# Side-chain swaps in a minibinder against a DUF2867 protein

The target is a DUF2867 domain-containing protein from Actinomycetes. The site spans its N-terminal segment, an exposed β-strand and a neighbouring helical surface bearing hydrophobic side chains and arginines.

Target sequence: MRVQRSATEPTTAPGALPRSDFAGTVEFTPPAGDTRSPEQWARAVWEQAPPPVRGFLRAGWRFGLGLRLGPPGASTHVLGWAVTTATRHAVVLDARSRLMTARNVVELRDARVRWTTFVRFDRWPARPLWFLALPVHRATMRHLLRRAAPRGRR

Starting binder, 90 residues: MSSVSDLVERLIEEVREAAGSSSSSGVSASVEGDGYSIELSIESDDDDERFHLRIVRWEDDDFPFYSEFYVSSPEDEEFLRDVAERILSQ

Folding the sequences together gives this model.
């Protein structure tokens, strides 16, 4: 176990949420030959999930976190999250509630896929609410990313 | 469980001590445990001080998983300890 001191530069994704209070990142190497864009990755992870899982996600976002979601099937949204930027290198997905602002950024960088969830606590109840949701968020994202990115080991 | 909270407390102390001598630069301290690392840094601007807690937990060789938590709560050291405990005790 080591304790060390150093100057550290913060990690910043393109399209990061200004003054965010939380950022959770999963980064992985896509299967060989994968050509999906960042937006295609976002849709593969969330919109191609099984229908019960999609229902669980939207219910958790809408009723657990209070997020205001748009139409689940619209081309301007990914499972109800507004697409505010979509390039060949990144997609930015936004949603907000009265309590918090949330942003998901999917980025293709250095031959890796990087999915970052940013949350800013706009009102005081947001922090304890997100603290309770955090393990579910991590577990769900891990499961869905593994499902969308088969490791190609055969 | 209390050992994760103790590690974060030590990191907070180290970062504050280092920041006290050089408040305008980025300062961080880190510790590694079995299958994880914890890094705490201070980011200061003119008005307030922010703590950035980064927890890396190795899950799978084929799918390395990096969880980073940025906690903007300059007076909430208990929350930093609670977050680390919650992530690493699961």
């Amino acid at each position: 176990m080591r304790v060390q001191r150093s100057a550290t530069e913060p990690t910043t994704a393109p399209g990061a949420l200004p003054r965010s209070d939380f950022a959770g990142t999963v980064e992985f190497t896509p299967p060989a030959g994968d050509t999906r864009s960042p937006e295609q990755w976002a849709r593969a992870v969330w919109e191609q999930a099984p229908p019960p899982v999609r229902g669980f996600l939207r219910a958790g976002w809408r009723f657990g976190l209070g997020l205001r979601l748009g139409p689940p099937g619209a081309s301007t949204h990914v499972l109800g999250w507004a697409v505010t930027t979509a390039t060949r290198h990144a997609v930015v997905l936004d949603a907000r509630s009265r309590l918090m602002t949330a942003r998901n950024v999917v980025e293709l960088r250095d031959a890796r896929v990087r999915w970052t969830t940013f949350v800013r606590f706009d009102r005081w109840p947001a922090r304890p609410l997100w603290f309770l949701a955090l393990p579910v968020h991590r577990a769900t994202m891990r499961h869905l990313l593994r499902r969308a990115a088969p490791r190609g080991r055969r | 469980m209390s050992s994760v909270s103790d590690l974060v407390e030590r990191l907070i102390e180290e970062v504050r001590e280092a920041a006290g001598s050089s408040s305008s630069s980025g300062v961080s301290a880190s510790v590694e445990g079995d299958g994880y690392s914890i890094e705490l840094s201070i980011e200061s601007d003119d008005d307030d001080e922010r703590f950035h807690l980064r927890i890396v937990r190795w899950e799978d060789d084929d799918f390395p998983f990096y969880s980073e938590f940025y906690v903007s709560s300059p007076e909430d050291e208990e929350f930093l300890r609670d977050v680390a405990e919650r992530i690493l005790s699961q």

Every structure and every effect on binding described here comes from computation, with nothing measured experimentally.

At the start, the binder's fourth strand pairs with the target's backbone at Thr25, while its second helix lies against target Phe131 and Leu134. All swaps are in the binder, and each step begins from the best design so far.

## 1. Positions 63 and 79

The first step changes phenylalanine 63 to isoleucine and phenylalanine 79 to leucine. Phe63, in the fourth strand, rests against target Phe28, Leu145 and Arg146; Phe79, in the second helix, meets target Arg127 and Phe131.

Predicted binding is unchanged, and neither swap is kept. Ile63 touches target Ala149 and Arg151 instead, and Leu79 retains only Arg127. Binder Phe65 takes over the patch Phe63 leaves, which may cushion the loss.

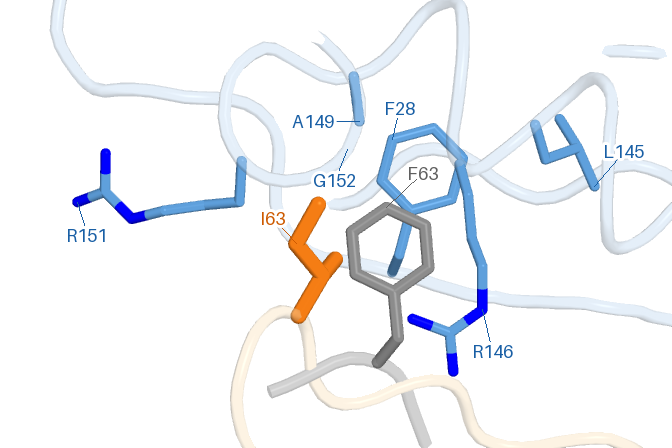
Phenylalanine 63 to isoleucine near target Phe28, Leu145, Arg146 and Arg151, with the old side chain gray, the new one orange and target residues blue. Each close-up shows one of several predicted models, with close polar atoms joined by dashes; the text follows the consensus of the predictions, so the two can differ.

## 2. Positions 45 and 50

The swaps are aspartate 45 to glutamine and arginine 50 to glutamine. Second-strand Asp45 grazes target Arg19, and third-strand Arg50 hydrogen-bonds to the backbone of target Ser20.

The predicted effect is neutral, so the starting design stays. Neither glutamine holds a lasting contact with the target, suggesting that the original interactions contribute little.

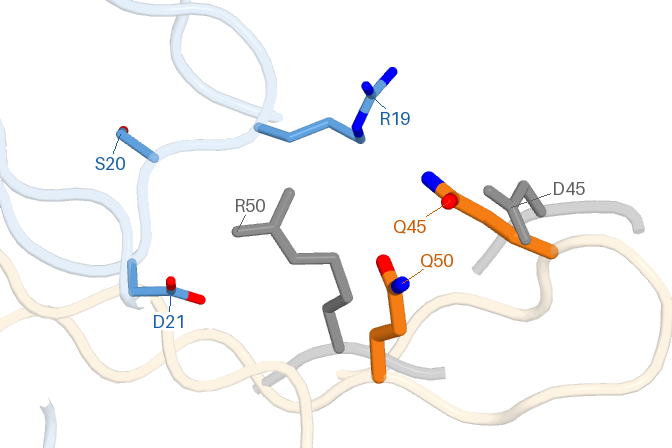
Arginine 50 to glutamine and aspartate 45 to glutamine, beside target Arg19, Ser20 and Asp21.

## 3. Positions 17 and 66

This step takes glutamate 17 to glutamine and tyrosine 66 to phenylalanine. Glu17, in the first helix, has no regular target partner; fourth-strand Tyr66 pairs backbones with target Thr25.

Predicted binding holds level, and the swaps are dropped. Phe66 keeps the backbone bond and leans on Thr25, so the hydroxyl appears dispensable here.

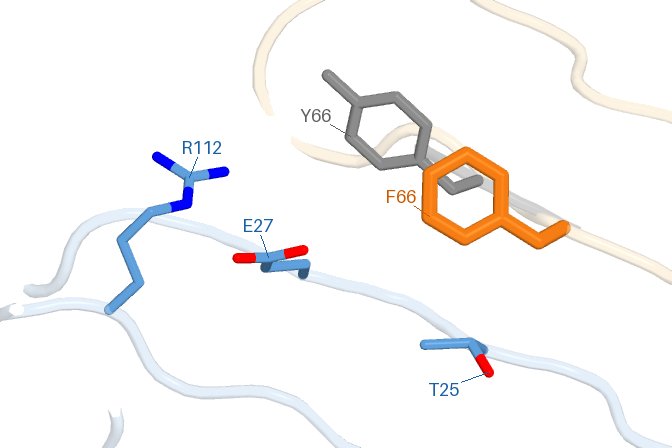
Tyrosine 66 to phenylalanine, with target Thr25, Glu27 and Arg112.

## 4. Positions 28 and 50

Serine 28 to glutamate is combined with arginine 50 to glycine. First-strand Ser28 hydrogen-bonds to the target backbone at Ser6, as Arg50 does at Ser20.

The variant is a far poorer predicted binder and is discarded. It cannot be placed reliably on the target, so its contacts are unknown. Glutamate may be too long for serine's spot, and flexible glycine may weaken the binder's sheet. Step 2 suggests that losing arginine's hydrogen bond is not explanation enough.

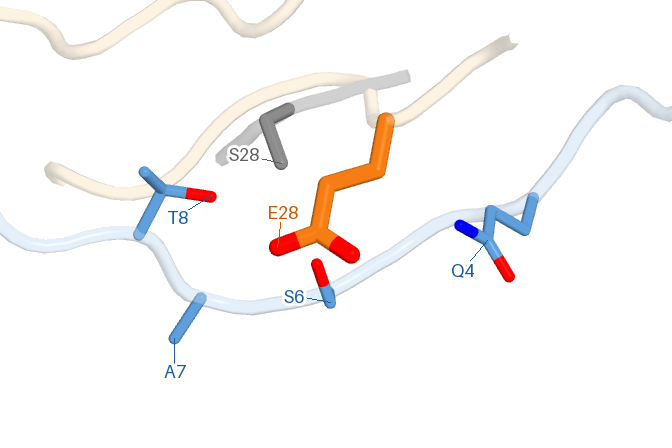
Serine 28 to glutamate, overlaid on the earlier design's pose near target Gln4, Ser6, Ala7 and Thr8.

## 5. Positions 65 and 68

Both swaps fall in the fourth strand: phenylalanine 65 to tryptophan and glutamate 68 to glutamine. Phe65 lies against target Val26 and Arg138, while Glu68 skims target Thr11, Phe22 and Ala23.

Predicted binding is about the same, and neither is retained. Trp65 adds target Gly24 and Met141 to its contacts, and Gln68 pairs backbones with Ala23. The larger ring seems to fit without offering an advantage.

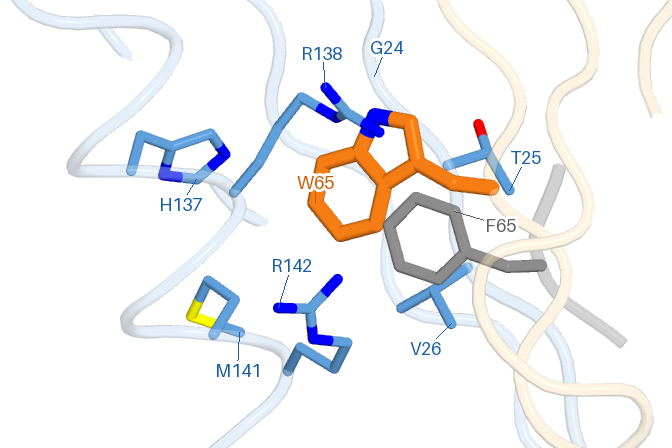
Phenylalanine 65 to tryptophan among target Gly24, Val26, Arg138 and Met141.

## 6. Positions 66 and 70

The same strand receives tyrosine 66 to serine and tyrosine 70 to proline. Tyr66 pairs with target Thr25, and Tyr70 sits against target Asp21.

Together they are predicted to diminish binding and are set aside. Both contacts survive, but binder Phe69 leaves target Leu134, and binder Asp76 loses its salt bridge to target Arg127. Proline, lacking a backbone NH, may distort the strand; removing the ring at 66 could also contribute.

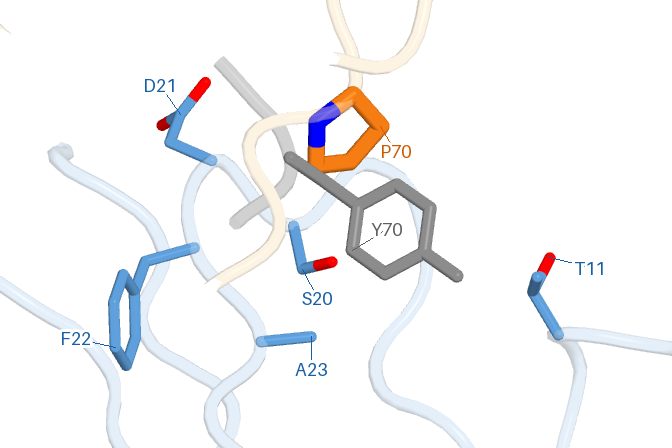
Tyrosine 70 to proline, next to target Ser20, Asp21 and Phe22.

## 7. Position 76

A single swap, aspartate 76 to isoleucine, replaces the loop residue that forms a salt bridge with target Arg127.

There is no appreciable change in predicted binding, and aspartate stays. Ile76 finds no stable partner, while binder Phe69 and Ile87 gain contact with target Phe131. The bridge may be worth little, or the repacking may offset its loss.

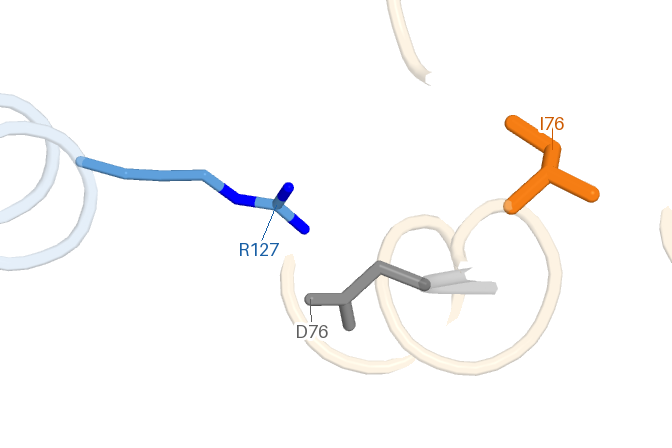
Aspartate 76 to isoleucine, shown with target Arg127.

## 8. Positions 63 and 87

Here the swaps are phenylalanine 63 to glutamine and isoleucine 87 to asparagine. Phe63 covers target Phe28, Leu145 and Arg146, and second-helix Ile87 contacts target Leu134.

The predicted effect is negative, so both are dropped. Gln63 touches only target Arg151, and Asn87 makes a backbone hydrogen bond to target Arg138. Giving up two hydrophobic contacts at once is a plausible cause, particularly as binder Phe65 does not fill in as it does in step 1.

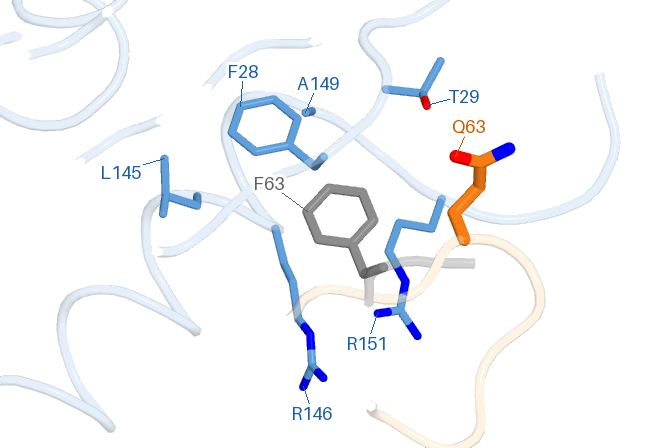
Phenylalanine 63 to glutamine, near target Phe28, Leu145, Arg146 and Arg151.

## 9. Positions 26 and 87

Glycine 26 to valine accompanies isoleucine 87 to glutamate. Gly26, in a loop, brushes target Ser6 and Ala7; Ile87 rests on target Leu134.

Predicted binding is unchanged, leaving the starting design in place. Val26 reaches target Pro10, Glu87 forms a salt bridge with target Arg138, and binder Phe65 picks up Leu134. These gains may balance the missing isoleucine.

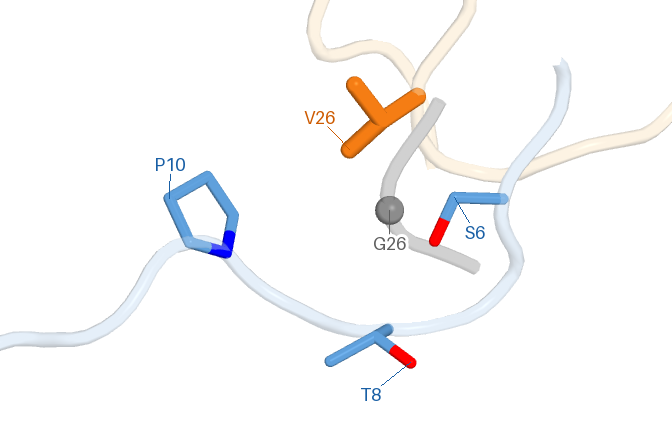
Glycine 26 to valine, alongside target Ser6, Thr8 and Pro10.

## 10. Position 67

The only swap is serine 67 to tyrosine, in the fourth strand. Ser67 makes marginal contact with target Arg138.

This is predicted to boost binding, and the variant becomes the best design so far. Tyr67 lies against target Phe22, Leu134 and Arg138. Its ring probably fills space between the target's strand and helix that serine is too small to occupy.

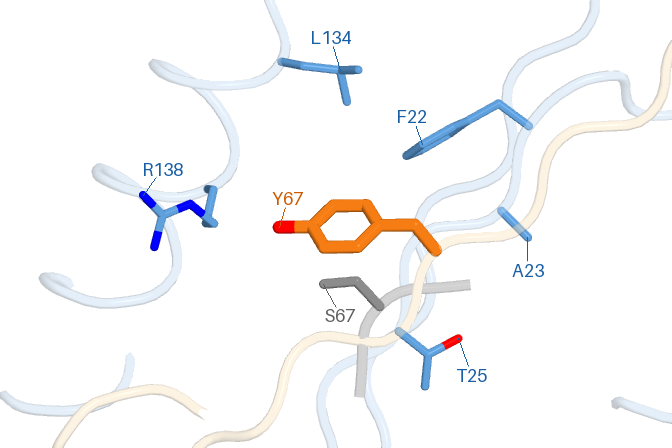
Serine 67 to tyrosine, with target Phe22, Leu134 and Arg138.

## 11. Positions 7 and 89

With Tyr67 in place, the swaps are leucine 7 to isoleucine and serine 89 to aspartate. First-helix Leu7 only grazes target Met1, and second-helix Ser89 has no consistent target contact.

Predicted binding is improved, and both carry forward. Neither new residue steadily touches the target, so their own contacts do not explain the result. The binder shifts, gaining a hydrogen bond from its Ser22 to target Arg5 and a salt bridge from its Arg50 to target Asp21.

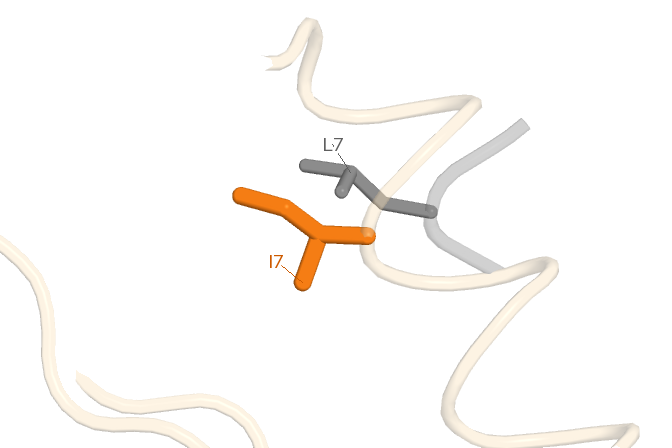
Leucine 7 to isoleucine, with no target residue near enough to draw.

## 12. Positions 11 and 86

This step pairs leucine 11 to isoleucine with arginine 86 to proline. First-helix Leu11 touches target Met1. Second-helix Arg86 lies over target Phe131 and Pro135 and hydrogen-bonds to the Phe131 backbone.

Predicted binding is sharply reduced, and the pair is rejected. The binder moves, Ile11 loses Met1, and Pro86 keeps just a faint contact with Pro135. Proline likely disturbs the helix as well as removing arginine's interactions, though the two swaps' effects cannot be separated.

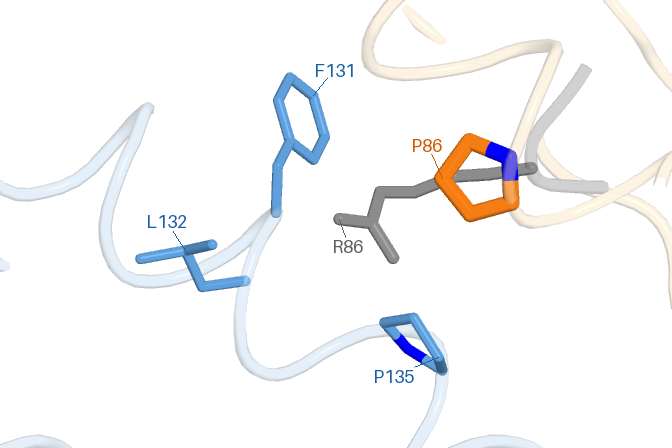
Arginine 86 to proline, facing target Phe131, Leu132 and Pro135.

## 13. Positions 64 and 90

The swaps are proline 64 to valine and glutamine 90 to asparagine. Fourth-strand Pro64 lightly touches target Glu27, Phe28 and Arg112; C-terminal Gln90 skims target Pro135 and Arg138.

The result is a better predicted binder and becomes the best design so far. Val64 pairs backbones with Glu27, while Asn90 remains peripheral. The pose adjusts, and binder Ser28 and Glu39 gain hydrogen bonds to target Ser6 and Thr8, respectively. Valine supplies the backbone NH that proline lacks, plausibly extending the strand pairing, although neither swap is tested alone.

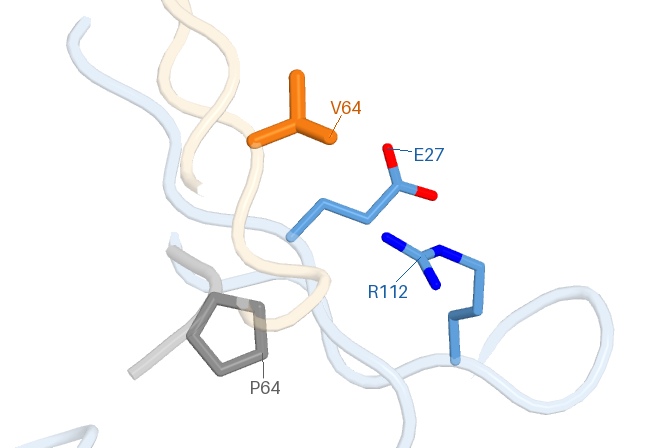
Proline 64 to valine near target Glu27 and Arg112, with the old binder overlaid on the new pose.

## 14. Positions 29 and 65

Alanine 29 to valine comes with phenylalanine 65 to glutamate. First-strand Ala29 brushes target Arg2 and Val3, and Phe65 now rests on target Val26 and Arg142.

The predicted effect is negative, and neither swap stays. Val29 hardly reaches Arg2. Glu65 forms salt bridges with target Arg138 and Arg142 but leaves Val26. The charge pairs may not repay the lost hydrophobic contact and the cost of stripping water from a carboxylate.

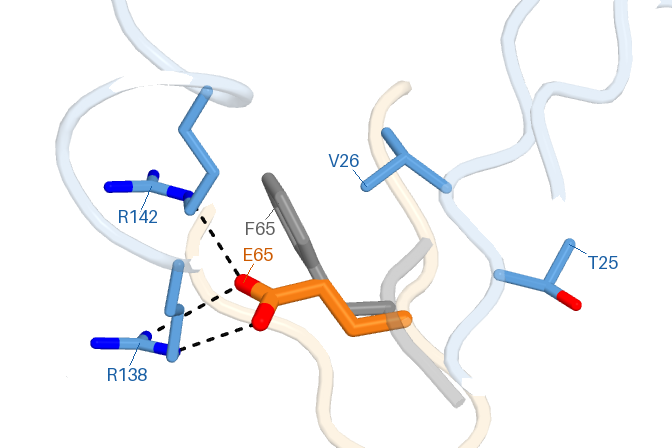
Phenylalanine 65 to glutamate, amid target Thr25, Val26, Arg138 and Arg142.

## 15. Positions 66 and 68

This step changes tyrosine 66 to arginine and glutamate 68 to aspartate. Tyr66 leans on target Thr25 and hydrogen-bonds to target Glu27, while Glu68 contacts and hydrogen-bonds to target Thr11. Their backbones pair with target Thr25 and Ala23, respectively.

The swaps are predicted to diminish binding greatly and are discarded. Both backbone bonds persist, but the side-chain contacts vanish and the binder shifts, losing contacts with target Met1 and Gln4. Aspartate may be too short to reach Thr11, and arginine may substitute poorly for a ring.

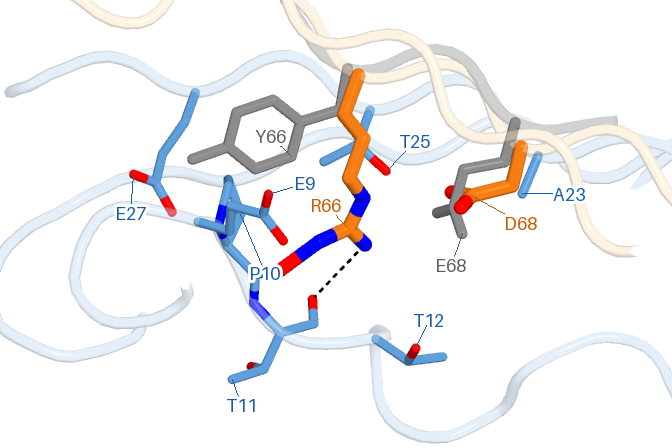
Tyrosine 66 to arginine and glutamate 68 to aspartate, with target Thr11, Ala23, Thr25 and Glu27.

## The resulting design

The best design overall comes from step 13 and is a far better predicted binder than the start. It carries Ile7, Val64, Tyr67, Asp89 and Asn90.

Final sequence: MSSVSDIVERLIEEVREAAGSSSSSGVSASVEGDGYSIELSIESDDDDERFHLRIVRWEDDDFVFYYEFYVSSPEDEEFLRDVAERILDN

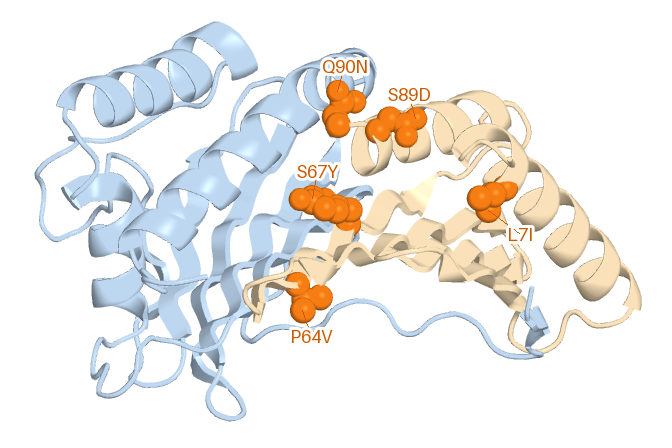
The whole final complex, with the target pale blue, the binder pale orange and side chains that differ from the start as orange spheres.

## What this target wants

The predictions favor a binder strand whose positions 64, 66, 68 and 70 pair backbones with target Glu27, Thr25, Ala23 and Asp21. Strand-friendly valine suits 64, an aromatic ring suits 66, and glutamate or glutamine fits 68.

They also favor aromatic residues in between: binder Phe63 on target Phe28 and Leu145, phenylalanine or tryptophan at 65 on target Val26, and binder Tyr67 and Phe69 on target Phe22. Only Tyr67 has its predicted benefit isolated by a single swap.

On the flanks, the favored design uses its small, polar Ser28 to hydrogen-bond with the target's N-terminal backbone, and its Phe79, Val83 and Arg86 to cover target Phe131.

The predictions argue against proline in the pairing strand or at 86, glutamate at 28 together with glycine at 50, and polar replacements that leave hydrophobic patches uncovered, though these cautions all rest on paired swaps. Despite the site's many arginines, adding salt bridges at the expense of hydrophobic contact brings no predicted gain.